# Reading the interface between a minibinder and an AraC effector-binding domain

The target is an AraC effector-binding domain-containing protein, possibly just one domain of it: MQQPTPETNGYEPRIVSVQPSTTAVIRGTVEQADLPTFFDRSFGALVPAITGQGANITGPAFGLYHGGFGDPVDLEVGFPVDRHIDPEGDVVPSTLPAGRVARLTHAGAFDGLPASWDRLCTWADEQGLTPARSMWEVYVTEPSPDMNPDDLRVELNLPVQG

The starting minibinder has 76 residues: SNWREWGLQYGILYLAERILPEYDVDELSDPYEFMREFLSEFLEERGIEVPEKRFEQLVRQLLRRVRSLKRRRRRR

This is the structural model for those sequences.
Amino acid sequence: MQQPTPETNGYEPRIVSVQPSTTAVIRGTVEQADLPTFFDRSFGALVPAITGQGANITGPAFGLYHGGFGDPVDLEVGFPVDRHIDPEGDVVPSTLPAGRVARLTHAGAFDGLPASWDRLCTWADEQGLTPARSMWEVYVTEPSPDMNPDDLRVELNLPVQG
Amino acid sequence: SNWREWGLQYGILYLAERILPEYDVDELSDPYEFMREFLSEFLEERGIEVPEKRFEQLVRQLLRRVRSLKRRRRRR
């Protein structure tokens, strides 16, 4: 029940219970080479649509990947919100997976992110857990050109059974 | 935007891990200029503009990633 300090807990794989959430997202089936433009365009559209409807963003941006990191990638990107939003252009209401989730916070430069996912997936397998097809990343630190790469924090979430 | 920066990090990972291993960096006469050219075309095709200083940083990042992946393959 008790958590150690967030940094200590966040850097070791663990199981958490995730409550249902309401989100606003843009969905895409996107070639990996086009992810730069997809992220840029999608997040540029999301914030005005959410705030224009009087909803509030309640947490960091996320990306949810259906079926892993294939090519193309089936994904949704968005924000958690405090109320259901109406569809507006490509922006639609959605939810994130709820229930048991294997979680690990990646700390460090972006190019280490695949290794952190491998670590989380391997850990879940060693625990005898069955991962779902979907997984999501919460972008705890908003990326910027001026950021020290070592300050990057991404929360990795893998829904599990078992 | 800041999310373009996030997307550019995926772009570097994509280029280094999927496309650029098809070119042996040790056989290139000018690896840095090759990476500049390749990254420039990647950005242009997608309508992405970055300041020259940032572009040079991304080129260096791409070259380092390609070299790192090549060293890992040799040791394994």

The target site has a hydrophobic centre, including L35, F39, F43, F110 and Y139, bordered by the acidic D34, D40, D111 and E142 and by the loop residues P143 to P145. The binder's first helix presents W3, W6, Y10 and L13 to this surface. Its second helix meets the target around A33, and its third reaches target D111.

However plausible they seem, all structures and binding effects here are computed, not measured. Each design is made from, and compared with, the best so far: the current lead.

## N2L

Does N2L compromise predicted binding relative to the starting design?

Result: Yes, severely. Early in the first helix, binder N2 hydrogen-bonds to target E142 and rests against P143 and S144. With leucine, the binder cannot be placed reliably. A larger, oily side chain may be a poor match for this partly polar loop.

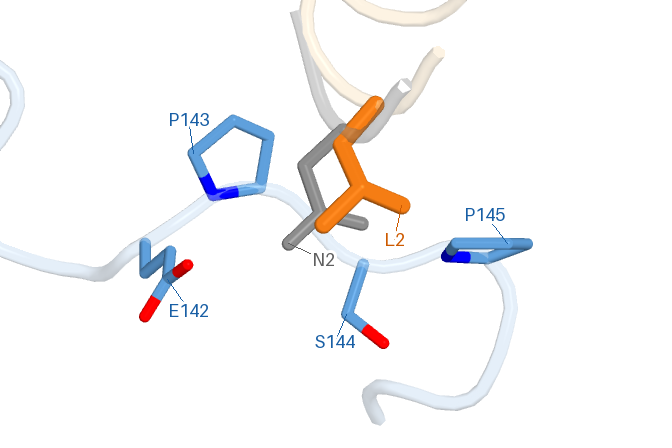
N2L beside target E142, P143, S144 and P145, with the old side chain gray, the new one orange and target residues blue. Only one of the repeated predictions is pictured each time, with dashes for its possible hydrogen bonds; the text goes by what most predictions agree on, which may be fewer bonds.

## Q9N and F42H

Is the Q9N, F42H variant expected to bind the target worse?

Result: Yes, worse. Binder Q9 lies against target F110, while F42, on the binder's second helix, covers target A33 and P36. The variant's position is uncertain. Polar histidine may suit that nonpolar patch less well, but the two substitutions cannot be judged separately.

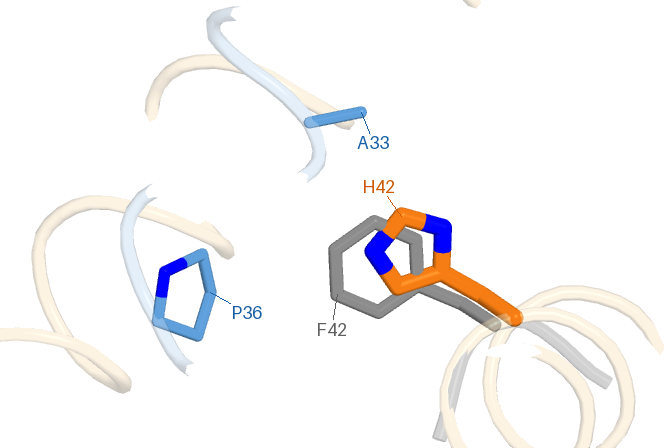
F42H near target A33 and P36, with the variant laid onto the earlier design's pose.

## S1T and R54L

True or false: the S1T, R54L variant would outperform the current lead in modelled binding.

Result: False, it falls far short. The binder's terminal S1 hydrogen-bonds to target D40, and its third-helix R54 just grazes target P145. No dependable arrangement emerges for the variant, and these modest contacts do not reveal which substitution is responsible.

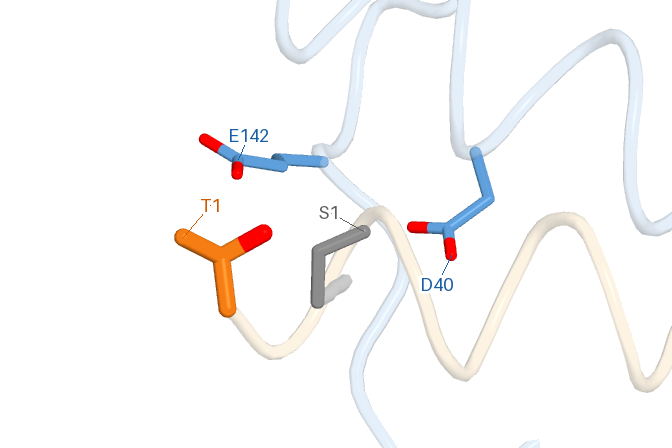
S1T near target D40 and E142, with the variant overlaid on the earlier design's pose.

## E5Q and G7P

Is the effect of E5Q with G7P on predicted affinity positive, negative, or null?

Result: Strongly negative. Binder E5 touches target P145, and binder G7 sits lightly beside target L35 and P36. The new contacts are uncertain. Proline lacks the backbone hydrogen-bond donor a helix uses and may distort the first helix, though E5Q could also contribute.

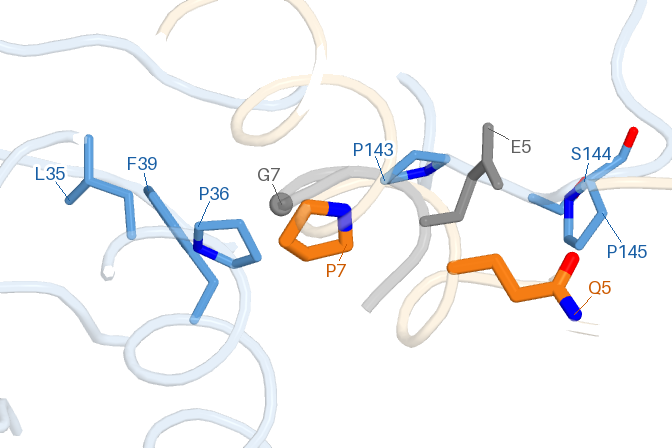
G7P and E5Q, overlaid on the earlier design's pose, with target L35, P36, F39, P143, S144 and P145.

## Q9K and L13I

Do Q9K and L13I compromise computed binding relative to the current lead?

Result: Yes, greatly. Both original first-helix residues contact target F110, and binder L13 also reaches target P114. The variant has no trustworthy placement. A charge beside the aromatic ring or isoleucine's branching near the backbone might disturb the fit, but neither is tested alone.

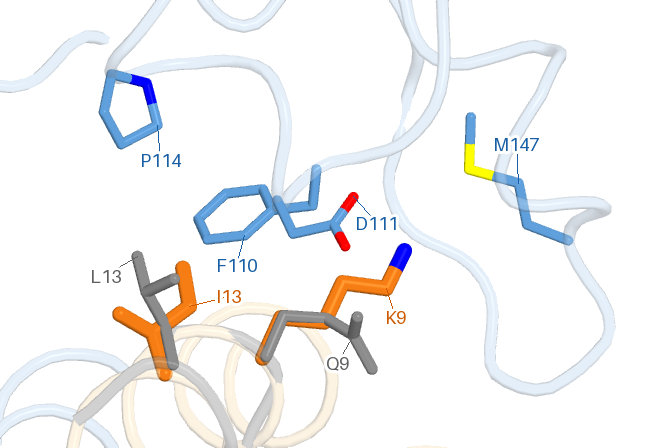
L13I and Q9K with target F110, D111, P114 and M147.

## R4I

Is the R4I variant predicted to bind the target worse?

Result: No, better. In the first helix, binder R4 leans on target D40 without forming a salt bridge. Isoleucine keeps that contact and adds target P36, whose nonpolar ring plausibly suits a compact hydrocarbon partner. Elsewhere, the backbone of binder S1 gains a hydrogen bond to target D40, while binder N2 loses its bond to target E142. This design becomes the current lead.

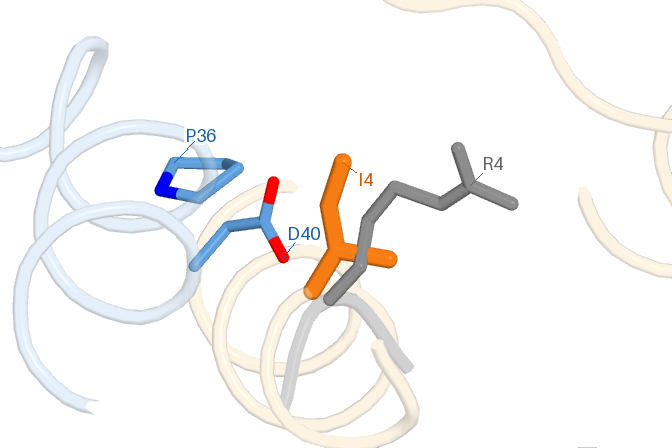
R4I with target P36 and D40.

## Y14P

True or false: the Y14P variant would beat the current lead in predicted binding.

Result: False, it does much worse. Binder Y14 rests on target Q32 and A33, whereas the proline variant yields no reliable complex. Proline removes the aromatic surface and may also kink the first helix, and either could explain the loss.

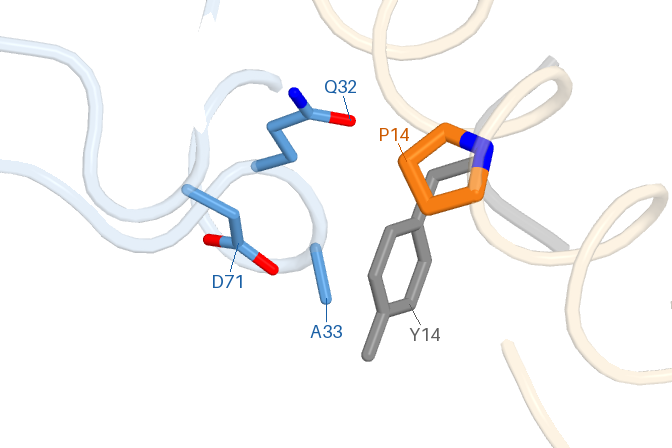
Y14P with target Q32, A33 and D71.

## Y10K

Is the effect of Y10K on computed affinity positive, negative, or null?

Result: Negative. Midway along the first helix, binder Y10 nestles among target L35, F39 and F110 and hydrogen-bonds to Y65 and E137. Lysine keeps the bond to target Y65 and forms a salt bridge with E137, but loses F39. Binder E5 also picks up target P143. The charge pair apparently cannot make up for the ring, perhaps because burying a charge among hydrophobic groups is costly.

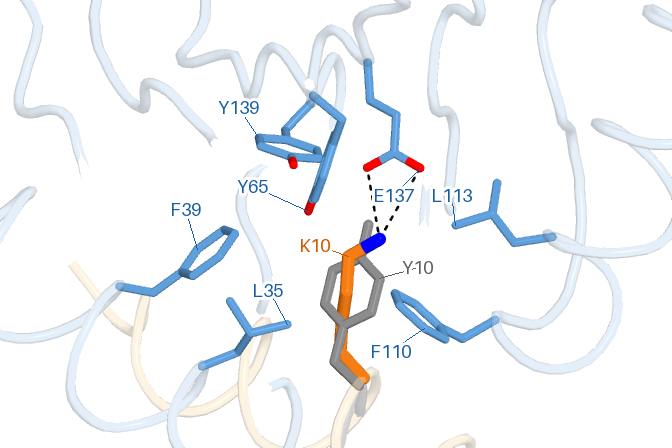
Y10K with target L35, F39, Y65, F110, L113, E137 and Y139.

## W3Y

Does W3Y compromise modelled binding relative to the current lead?

Result: No, it roughly matches it. Binder W3 contacts target F39, F43, A61, Y139 and P143. Tyrosine retains F43 and A61 and trades the others for target F79. Binder S1 loses its bonds to target D40 and binder I4 leaves target P36, while binder E5 gains target P143. The pocket seems to accept either aromatic ring, and the current lead keeps tryptophan.

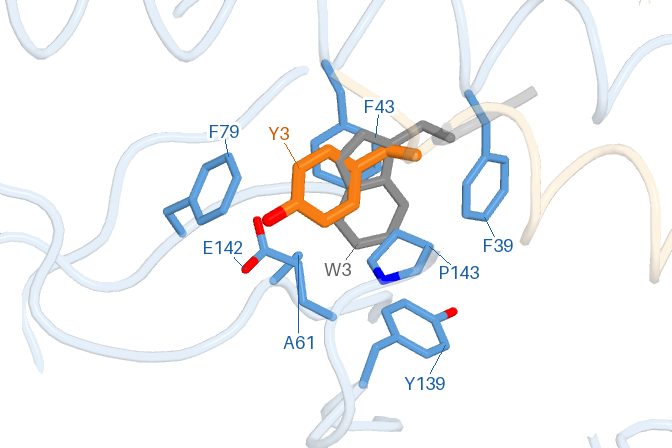
W3Y with target F39, F43, A61, F79, Y139, E142 and P143.

## N2G

Is the N2G variant expected to bind the target worse?

Result: No, about equally. Binder N2 now touches only target S144, and glycine merely brushes target P143. The backbone bond from binder S1 to target D40 disappears, as does binder L13's contact with target P114. Since the side chain seems dispensable here, the N2L penalty more likely comes from adding leucine than from removing asparagine. N2 stays.

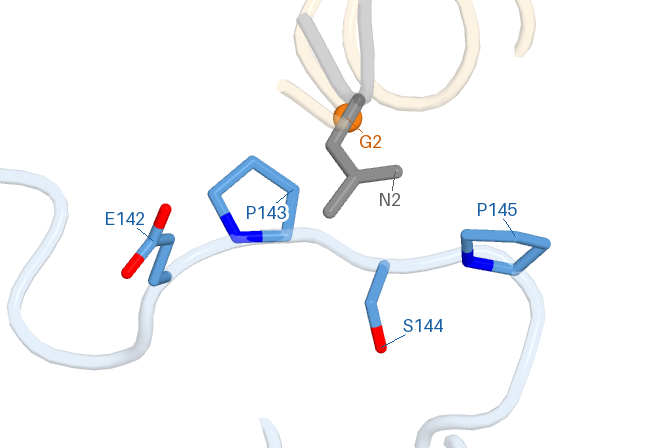
N2G with target E142, P143, S144 and P145.

## R46Y

True or false: the R46Y variant would outperform the current lead in computed binding.

Result: False, it underperforms badly. From the second helix, binder R46 forms a salt bridge with target D34, lies against A33 and hydrogen-bonds to its backbone. How the tyrosine variant sits is unclear. A neutral ring cannot reproduce the charge pairing, which may help anchor this helix.

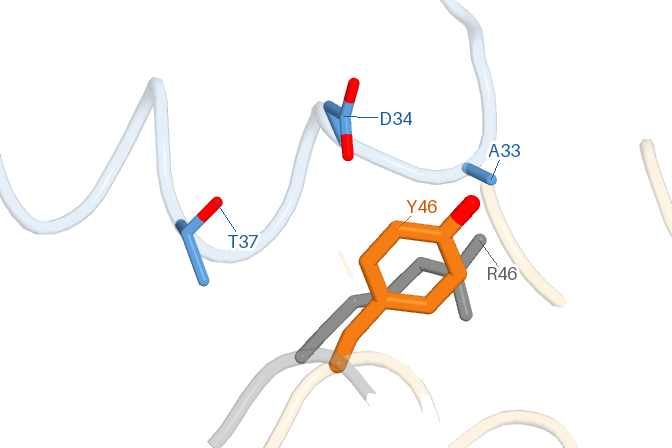
R46Y with target A33, D34 and T37.

## W6I

Is the effect of W6I on predicted affinity positive, negative, or null?

Result: Positive. Binder W6 occupies the hydrophobic centre. Isoleucine keeps its contacts with target F39, F110, Y139 and P143 but gives up L113, L152 and V154, and binder S1 loses its bonds to target D40. These losses do not explain a gain, although the smaller side chain may fit with less strain. W6I joins R4I in the current lead.

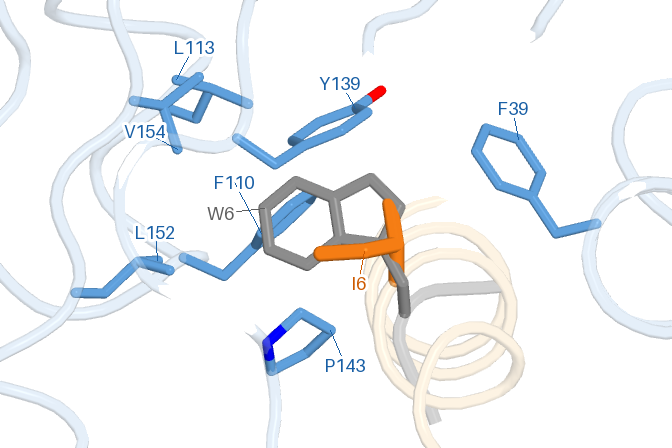
W6I with target F39, F110, L113, Y139, P143, L152 and V154.

## L13M

Does L13M compromise predicted binding relative to the current lead?

Result: No, the two are about level. At binder position 13, leucine and methionine both lie against target F110 and P114. They are hydrophobic and similar in size, so they probably cover the patch equally well. Leucine is retained.

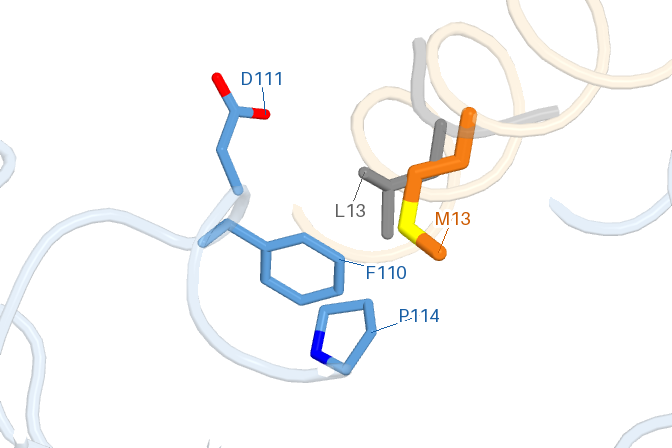
L13M with target F110, D111 and P114.

## E5R

Is the E5R variant predicted to bind the target worse?

Result: Yes, far worse. Binder E5 simply rests on target P145, whereas arginine contacts S144 and P145 and hydrogen-bonds to their backbones. Binder S1 regains its bonds to target D40, and binder N2 touches target P143. However, binder R54 leaves target P145, and binder Q61 loses a hydrogen bond to target D111. The contacts alone do not account for so large a drop; reversing the charge near the binder's R54 might unsettle its third helix.

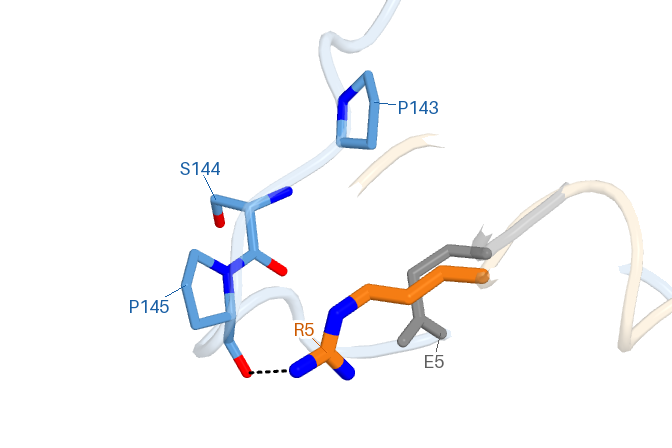
E5R with target P143, S144 and P145.

## Q9N and G11L

True or false: the Q9N, G11L variant would outperform the current lead in modelled binding.

Result: True, it comes out ahead. In the binder's first helix, N9 preserves glutamine's contact with target F110, and L11 settles against target P36, which glycine scarcely reaches. Binder S1 recovers its bonds to target D40. Meanwhile, binder Y10 loses its bond to target Y65, and target A33 loses both its contact with binder Y14 and its backbone bond to binder R46.

Leucine plausibly helps by covering the proline and steadying the helix. Still, Q9N appears in both a losing and a winning pair and is never tested alone, so the credit cannot be divided. Both substitutions are carried forward.

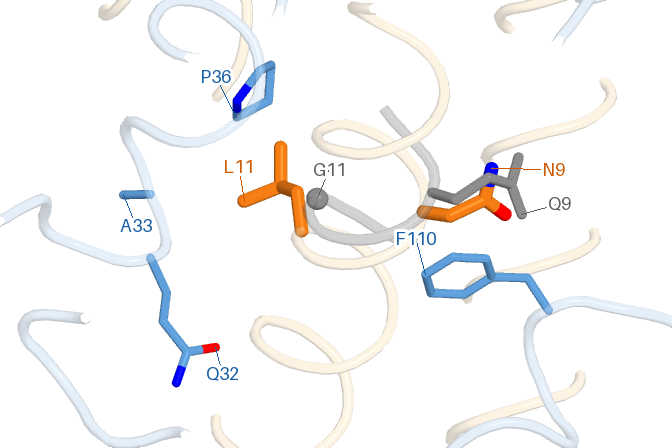
Q9N and G11L with target Q32, A33, P36 and F110.

## R72E

Is the effect of R72E on computed affinity positive, negative, or null?

Result: Essentially null. On the binder's third helix, neither arginine nor glutamate at position 72 makes lasting contact with the target, which probably explains the tolerance. A hydrogen bond appears between binder Y14 and target D71 without clear benefit. The current lead is unchanged.

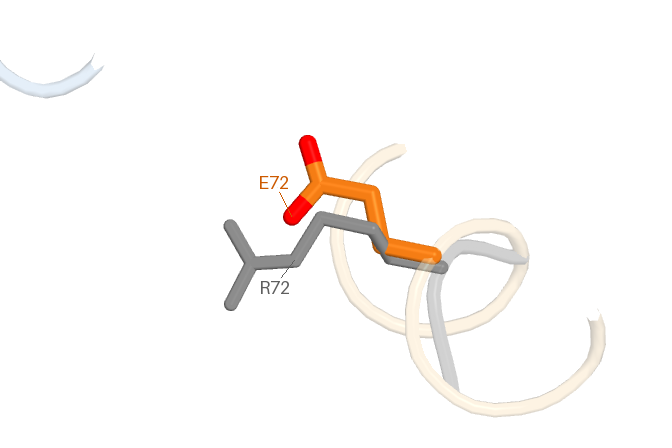
R72E, with no target residue close enough to be drawn.

## What this target wants from a binder

The best design carries R4I, W6I, Q9N and G11L and is predicted, with a confidently modelled interface, to bind far better than the start: SNWIEIGLNYLILYLAERILPEYDVDELSDPYEFMREFLSEFLEERGIEVPEKRFEQLVRQLLRRVRSLKRRRRRR

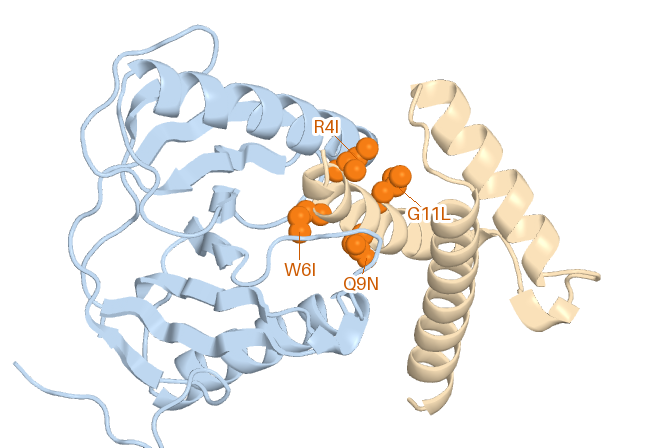
The final complex, with the target pale blue, the binder pale orange and side chains that differ from the start as orange spheres.

The predictions favor an intact first helix with a well-fitted hydrophobic face. On the binder, that means an aromatic ring at position 3 for target F43 and A61, and isoleucine over tryptophan at 6 for target F39 and Y139. Binder position 10 favors tyrosine, which combines nonpolar packing with a hydrogen bond to target E137, and 13 accepts leucine or methionine against target F110 and P114. Nonpolar cover for target P36 also appears useful, coming from binder I4 and, less certainly, L11.

At the edges, the predictions favor keeping binder R46 paired with target D34, and glutamate over arginine at binder position 5. They disfavor proline in the first helix, leucine at 2, lysine at 10 and tyrosine at 46. Neither a bigger side chain nor an extra hydrogen bond guarantees stronger predicted binding.